Substitutions in a nanobody designed against a DUF2938 protein

The target is a DUF2938 domain-containing protein from Rhodobacterales.

Target sequence: MDMDWTAIQQAALAGLIATGVIDLAGWARARWFGIIGPDWGLVGRWIWGLGVGRLVLRAQDKKTPAIPQERMLGWVFHYAVGIALALGFCGIDGFNWLTQPEPMVPTLYGLATVALPFCLMQPSLGAGFAARKTPNPTLARVNSLITHGVFGFGLYAGSLFLNLFQVGL

Starting nanobody (the binder), numbered sequentially along the chain: EVQLVESGGGLVQPGGSLRLSCAASGFTIFYYAMSWVRQAPGKGLEWIGRIKGFDTTKYNPSLKSLVTISRDNSKNTLYLQMNSLRAEDTATYYCARDAVGRPDAFDIWGQGTTVTVSS

Here is the predicted structure of the unmutated complex.
Amino acid sequence: MDMDWTAIQQAALAGLIATGVIDLAGWARARWFGIIGPDWGLVGRWIWGLGVGRLVLRAQDKKTPAIPQERMLGWVFHYAVGIALALGFCGIDGFNWLTQPEPMVPTLYGLATVALPFCLMQPSLGAGFAARKTPNPTLARVNSLITHGVFGFGLYAGSLFLNLFQVGL
Amino acid sequence: EVQLVESGGGLVQPGGSLRLSCAASGFTIFYYAMSWVRQAPGKGLEWIGRIKGFDTTKYNPSLKSLVTISRDNSKNTLYLQMNSLRAEDTATYYCARDAVGRPDAFDIWGQGTTVTVSS
């Protein structure tokens, strides 16, 4: 099977757009409800630690001085994950979500991807499974669900945007 | 090369049934929305319906009760079942692959198969 590079590029662009949508939603929630977004510096420090063999960011690792560019590394990871999730959705729904956009299936997919932060990232950052070790686990869980639902809807919105402008590379 | 080849057309009596096939090569139909389109003599193209992920279908409301679209991903083949055929269903029937990122476009077409409904 030959790779359809145009479809893959459109999926990646839709993932980029969806990630931008959750960042805009995060800004709006911070502006109007005071909800603080993820600490991308700590995420970057965690990612850096993976490169030197450290699988978890422990309490003492959080106390070390910030490394240069850790916040940028966290932001790069954030967008890389958004693109990877959009490409992963192609493995489930093919390119149908790009050719025939509809809001339900991508939103459900986005919600399902909350398993990644609940089961992988949050435990690795010391927050426990589904943020159970944080001061307010319910708020953390709701915020994660909102973000991932908005990401899924953002895949739909991104596909609509790309169809309107017939973006191809 | 990417190719769609329709088959199964022919002469059928009013009230009869017919199943058209569309064999795809050079790509995997699982990843795409696939459509059936027809063109009656002297008329424009009429979209019949499509099938996409999880075998989800959508049909032209005027044809919904008369047609069923299905596919066999293991044979890379798309099907159109037509029932209770009438003379106005006489047309050339095409399968087409829905284009990614281009609205209202099909990027791959078959050659068509002709269905004639006549006494």

All structures and binding effects described here are computed predictions, not measurements.

Design 1 introduces A99S/R102L into CDR3 of the starting nanobody, which is the first reference. Binder A99 only grazes target T99, and binder R102 lightly touches target N163 and Q166. The variant is a poorer predicted binder, and the reference stands. It cannot be placed reliably on the target, so contacts offer no explanation.

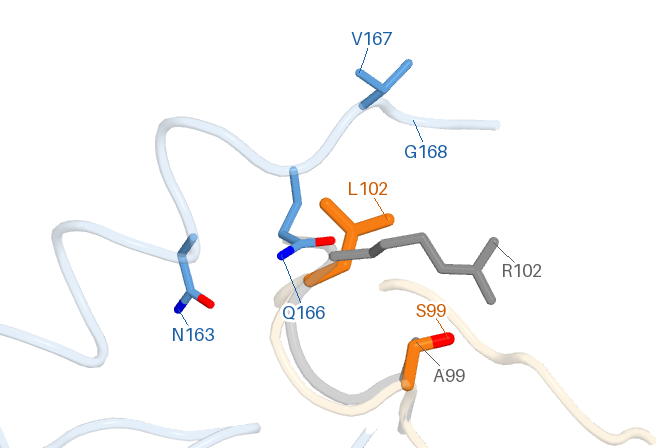
A99S/R102L near target N163 and Q166, with old side chains gray, new ones orange and target residues blue. Each close-up shows one of several predicted models, with close polar atoms joined by dashes; the discussion ignores those that don't recur across predictions.

Design 2 combines R50K/A99S/V100A/P103R. In CDR2, binder R50 hydrogen-bonds to and packs against target Q100. In CDR3, A99 grazes target T99, V100 rests on target A7 and L98, and P103 lies against target N163. Predicted affinity increases, and this becomes the reference. K50 keeps the hydrogen bond, S99 and A100 just reach target T99, and R103 has no stable partner. Binder F30, A33 and F54 gain packing against target G91, Q100 and D93, respectively, while binder K52 and G53 lose contacts with target N96, and K52 loses its bond to the target Q100 backbone. The new packing may outweigh the losses, but no single substitution can be credited.

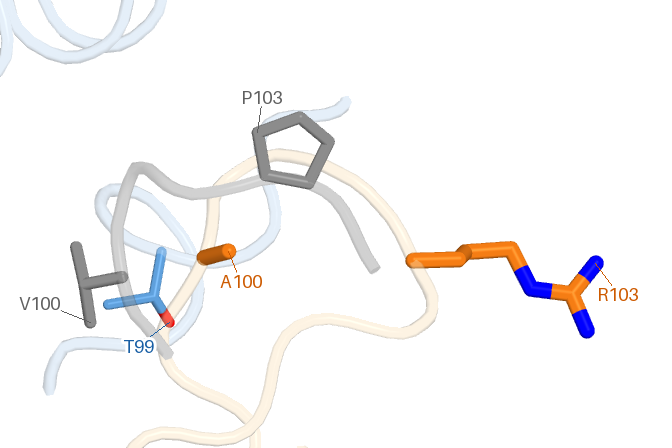
V100A and P103R, shown with target T99.

Design 3 makes Y31F/Y32R in CDR1. Binder Y31 lies against target G94 and F95 and shares a backbone hydrogen bond with the latter; binder Y32 packs against the same phenylalanine and hydrogen-bonds to target D4. The variant is predicted to bind far more weakly and is dropped. Its binding geometry is uncertain. Arginine may be a poor substitute for a tyrosine that offers both a ring and a hydroxyl, although Y31F could also contribute.

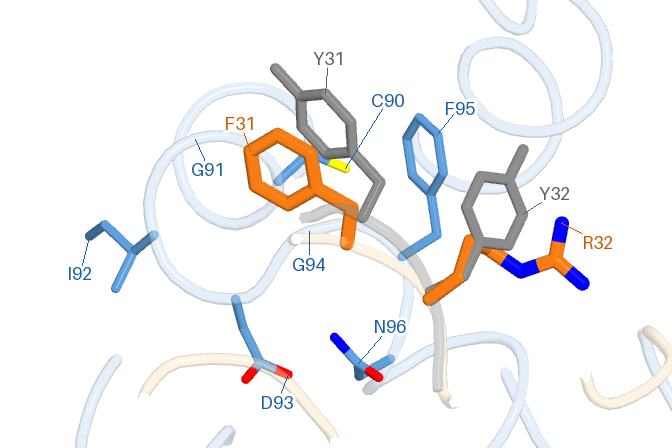
Y31F/Y32R, overlaid on the reference pose beside target G94, F95 and N96.

Design 4 carries R102L alone, replacing a CDR3 arginine that now only brushes target T99. It comes out ahead in the prediction and becomes the reference. Binder L102 packs against target A7, Q10 and T99, suggesting that a compact hydrophobic side chain fits this helical surface better than a long, charged one. Binder R103 also gains a salt bridge with target D4, and binder F30 and K52 gain packing against target I92 and Q100, respectively. Both substitutions of design 1 are now present, so their effect appears to depend on the surrounding sequence.

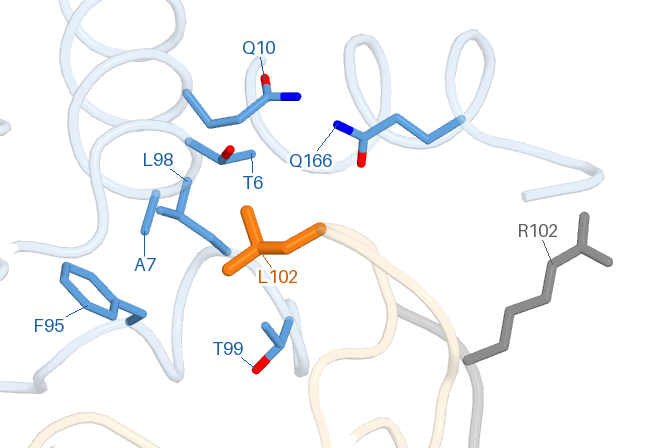
R102L among target A7, Q10, L98 and T99.

Design 5 introduces F30R/K50R/D98N/L102S across all three CDRs. Binder F30 rests on target G91 and I92, binder K50 and D98 both hydrogen-bond to target Q100, and binder L102 covers target A7, Q10 and T99. Predicted affinity is much lower, and the reference is kept. No dependable pose emerges. Making two hydrophobic contact residues polar is a plausible cause, though the other changes cannot be excluded.

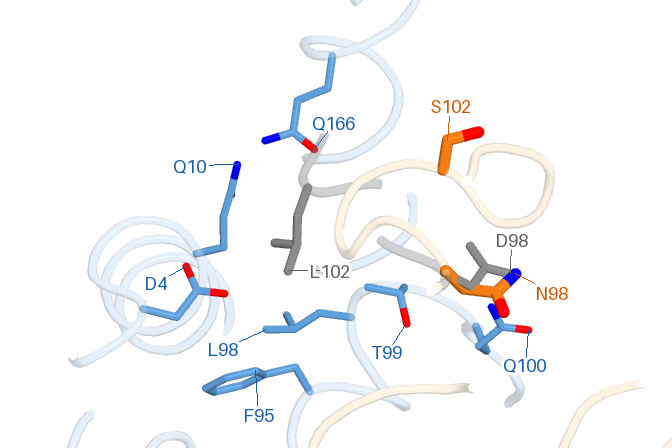
D98N and L102S, overlaid on the reference pose with target Q10, T99 and Q100.

Design 6 pairs K52R/L102S. Binder K52, in CDR2, lies against target Q100, and binder L102 against target A7, Q10 and T99. The pair comes out far behind in the prediction and is not retained. Its placement is unresolved. Serine is probably too small and polar to replace the leucine, but the bulkier tip of arginine may also matter.

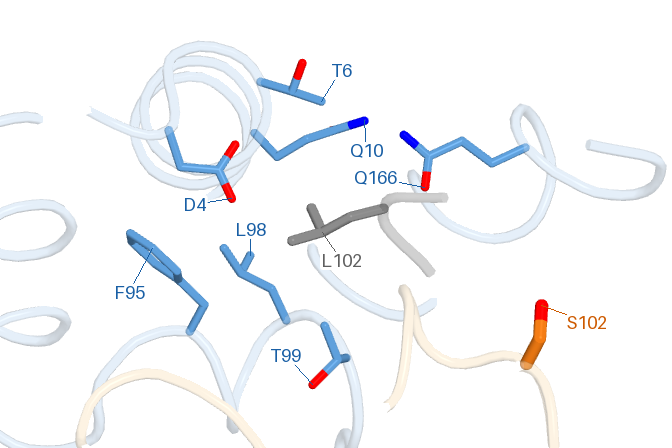
L102S, overlaid on the reference pose near target Q10, L98 and T99.

Design 7 makes the single substitution K50T, at the CDR2 lysine that hydrogen-bonds to target Q100. Predicted affinity decreases sharply, so lysine stays. T50 makes no lasting contact, and binder A33 and K52 also lose their packing against target Q100. Threonine is probably too short to supply a bond that helps hold this glutamine among its other partners.

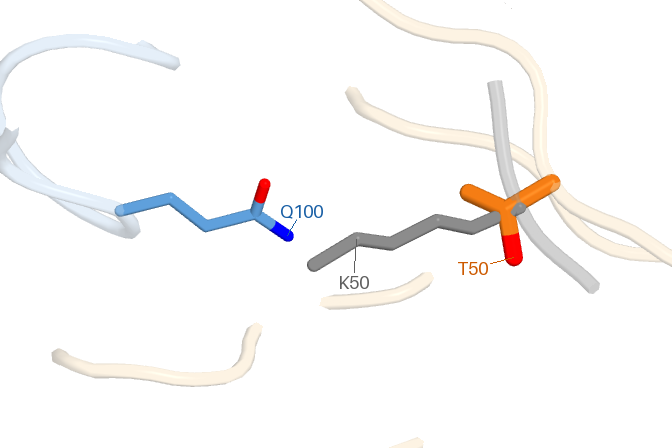
K50T beside target Q100.

Design 8 applies K50R to the same hydrogen-bonding lysine, restoring the starting residue. Predicted affinity is essentially unchanged, and the reference keeps K50. R50 also bonds to target Q100. Together with design 7, this suggests that the position needs a long hydrogen-bond donor and that either basic residue serves.

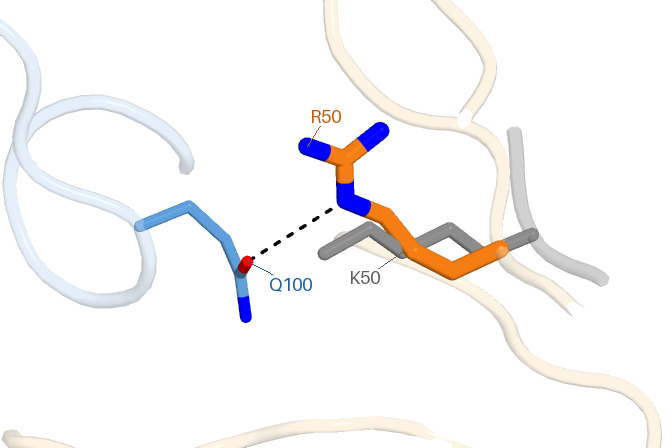
K50R beside target Q100.

Design 9 combines F30T/G101I/L102V/D104W. Binder F30 packs against target G91 and I92. In CDR3, G101 skims target N163 and Q166, L102 sits on target A7, Q10 and T99, and D104 has no regular partner. The result is a much poorer predicted binder and is set aside. The pose shifts: T30 makes a backbone hydrogen bond to target N96, I101 only grazes target T6, T99, N163 and Q166, and neither V102 nor W104 holds a contact. The salt bridge from binder R103 to target D4 is lost. Shortening the leucine while adding bulk nearby may unseat CDR3.

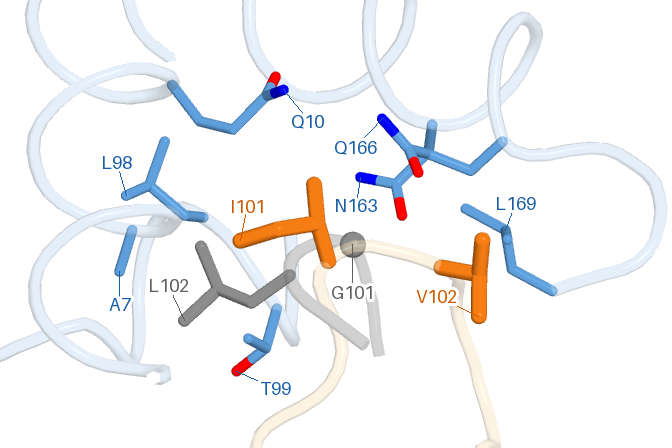
G101I and L102V, with target A7, Q10, T99, N163 and Q166.

Design 10 makes T28K/Y31M/K52H/F54M. In CDR1, T28 brushes target M1 and Y31 engages target G94 and F95. In CDR2, K52 lies against target Q100 and F54 against target I92, D93 and V105. The variant is predicted to bind much more weakly, leaving the reference in place. No reliable complex is obtained. Losing two aromatic packing surfaces may be responsible, but the four changes cannot be separated.

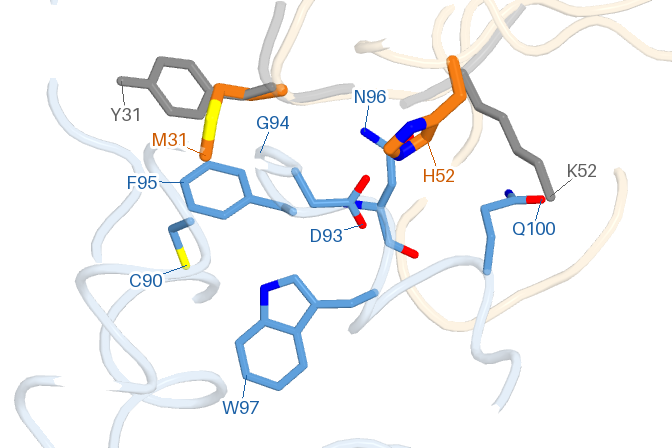
Y31M and K52H, overlaid on the reference pose with target G94, F95, N96 and Q100.

Design 11 introduces F30Y/Y31F/R103I/D104L. Binder F30 contacts target G91 and I92, binder Y31 contacts target G94 and F95, and binder R103 pairs with target D4; binder D104 has no persistent contact. Predicted affinity decreases greatly, and none of the changes is kept. The orientation on the target is uncertain. Isoleucine cannot form the salt bridge, which may account for part of the loss.

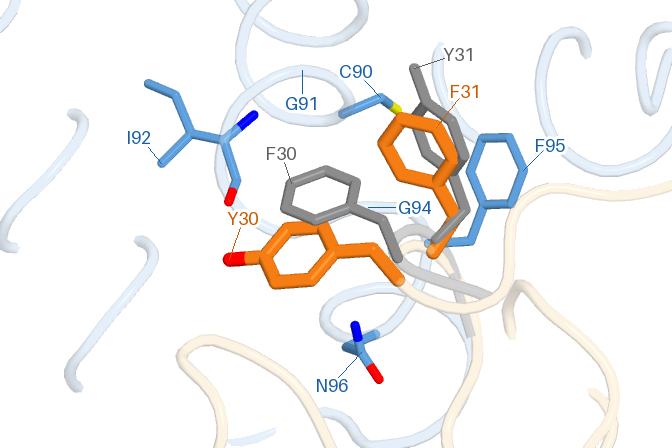
F30Y and Y31F, overlaid on the reference pose near target G91, I92, G94 and F95.

Design 12 carries F30R/D98N/L102S/D104G. Binder F30 and L102 pack around target I92 and T99, respectively, binder D98 hydrogen-bonds to target Q100, and binder D104 lacks a steady partner. It falls far behind in the prediction and is discarded, with no well-defined pose. The three substitutions shared with design 5 are the likelier cause, although none is tested alone.

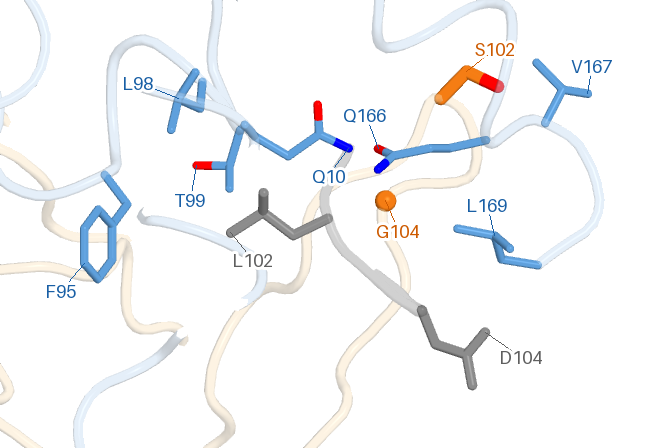
L102S and D104G, overlaid on the reference pose with target Q10, T99 and Q166.

Design 13 makes only D98H, at the CDR3 aspartate that hydrogen-bonds to target Q100. Predicted affinity is far lower, and aspartate is retained. H98 still bonds to that glutamine, but binder L102 loses its packing against target A7 and T99, and binder R103 loses its salt bridge. The small, acidic side chain therefore seems to support the shape of CDR3 in a way that the larger ring cannot.

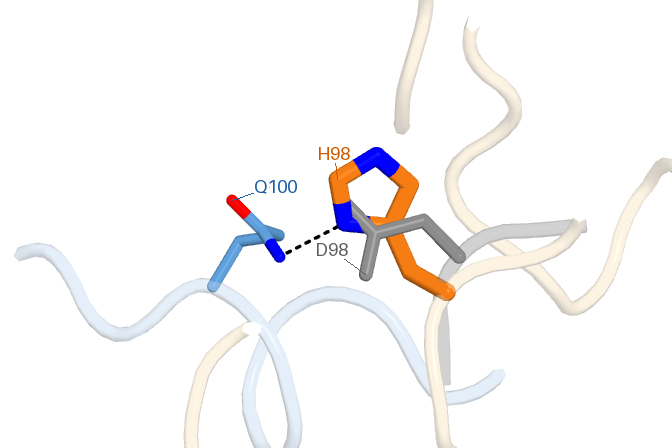
D98H beside target Q100.

Design 14 places F27V/Y31N in CDR1. Binder F27 lightly touches target M1, while binder Y31 packs against target G94 and F95 and bonds to the F95 backbone. The variant comes out about level in the prediction, and the reference is unchanged. V27 grazes target D2, and N31 preserves both the packing and the backbone bond. Binder F30 trades packing against target G91 for D93 and gains a backbone hydrogen bond to target N96. Position 31 apparently can do without a ring here, perhaps because its hydrogen bond comes from the main chain.

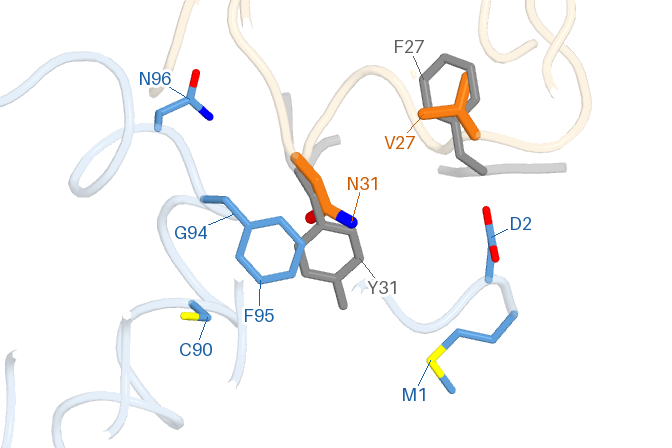
F27V/Y31N, with target M1, D2, G94 and F95.

Design 15 introduces D104G/A105G at two CDR3 positions without stable target contacts. It is predicted to bind more tightly and becomes the reference. Neither glycine engages the target, but binder D98 gains a backbone hydrogen bond to target Q100, and the backbone of binder G101 bonds to target N163 and to the backbone of target T99. Binder F30 loses its packing against target I92. The glycines probably allow the loop to adopt a shape that brings its main chain closer to the target.

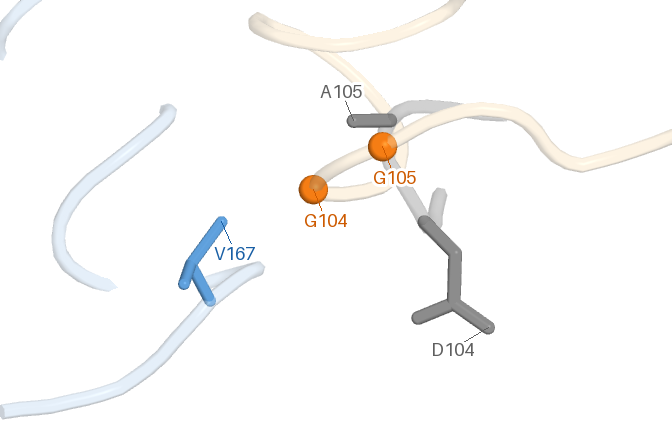
D104G/A105G, shown with target V167.

Design 15 is the best overall, carrying R50K/A99S/V100A/R102L/P103R/D104G/A105G. It is a far better predicted binder than the starting nanobody, and confidence in its modelled interface is moderate.

Final sequence: EVQLVESGGGLVQPGGSLRLSCAASGFTIFYYAMSWVRQAPGKGLEWIGKIKGFDTTKYNPSLKSLVTISRDNSKNTLYLQMNSLRAEDTATYYCARDSAGLRGGFDIWGQGTTVTVSS

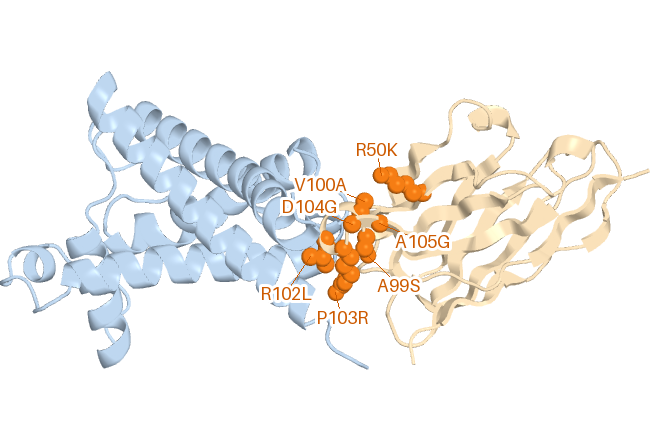
The final complex, with the target pale blue, the binder pale orange and side chains that differ from the start as orange spheres.

The predictions favor a binder that surrounds target Q100, with lysine or arginine at binder position 50, aspartate at 98, and packing from A33 and K52. In CDR3 they favor leucine at 102 against target A7, Q10 and T99, arginine at 103 opposite target D4, and glycines at 104 and 105, which appear to help binder G101 form backbone bonds. The remaining modelled contacts come from binder Y32 against target D4 and F95, binder F54 against target I92, D93 and V105, and backbone bonds from binder A33 and G53 to target N96. Binder position 31 holds target G94 and F95 as either tyrosine or asparagine.

The clearest substitutions to avoid are threonine at binder position 50 and histidine at 98, each of which greatly lowers predicted affinity alone. Replacing binder F30, Y32, K52, F54 or R103, or shrinking L102 to serine or valine, is disfavored in combination with other changes, so the predictions support keeping these residues with less certainty.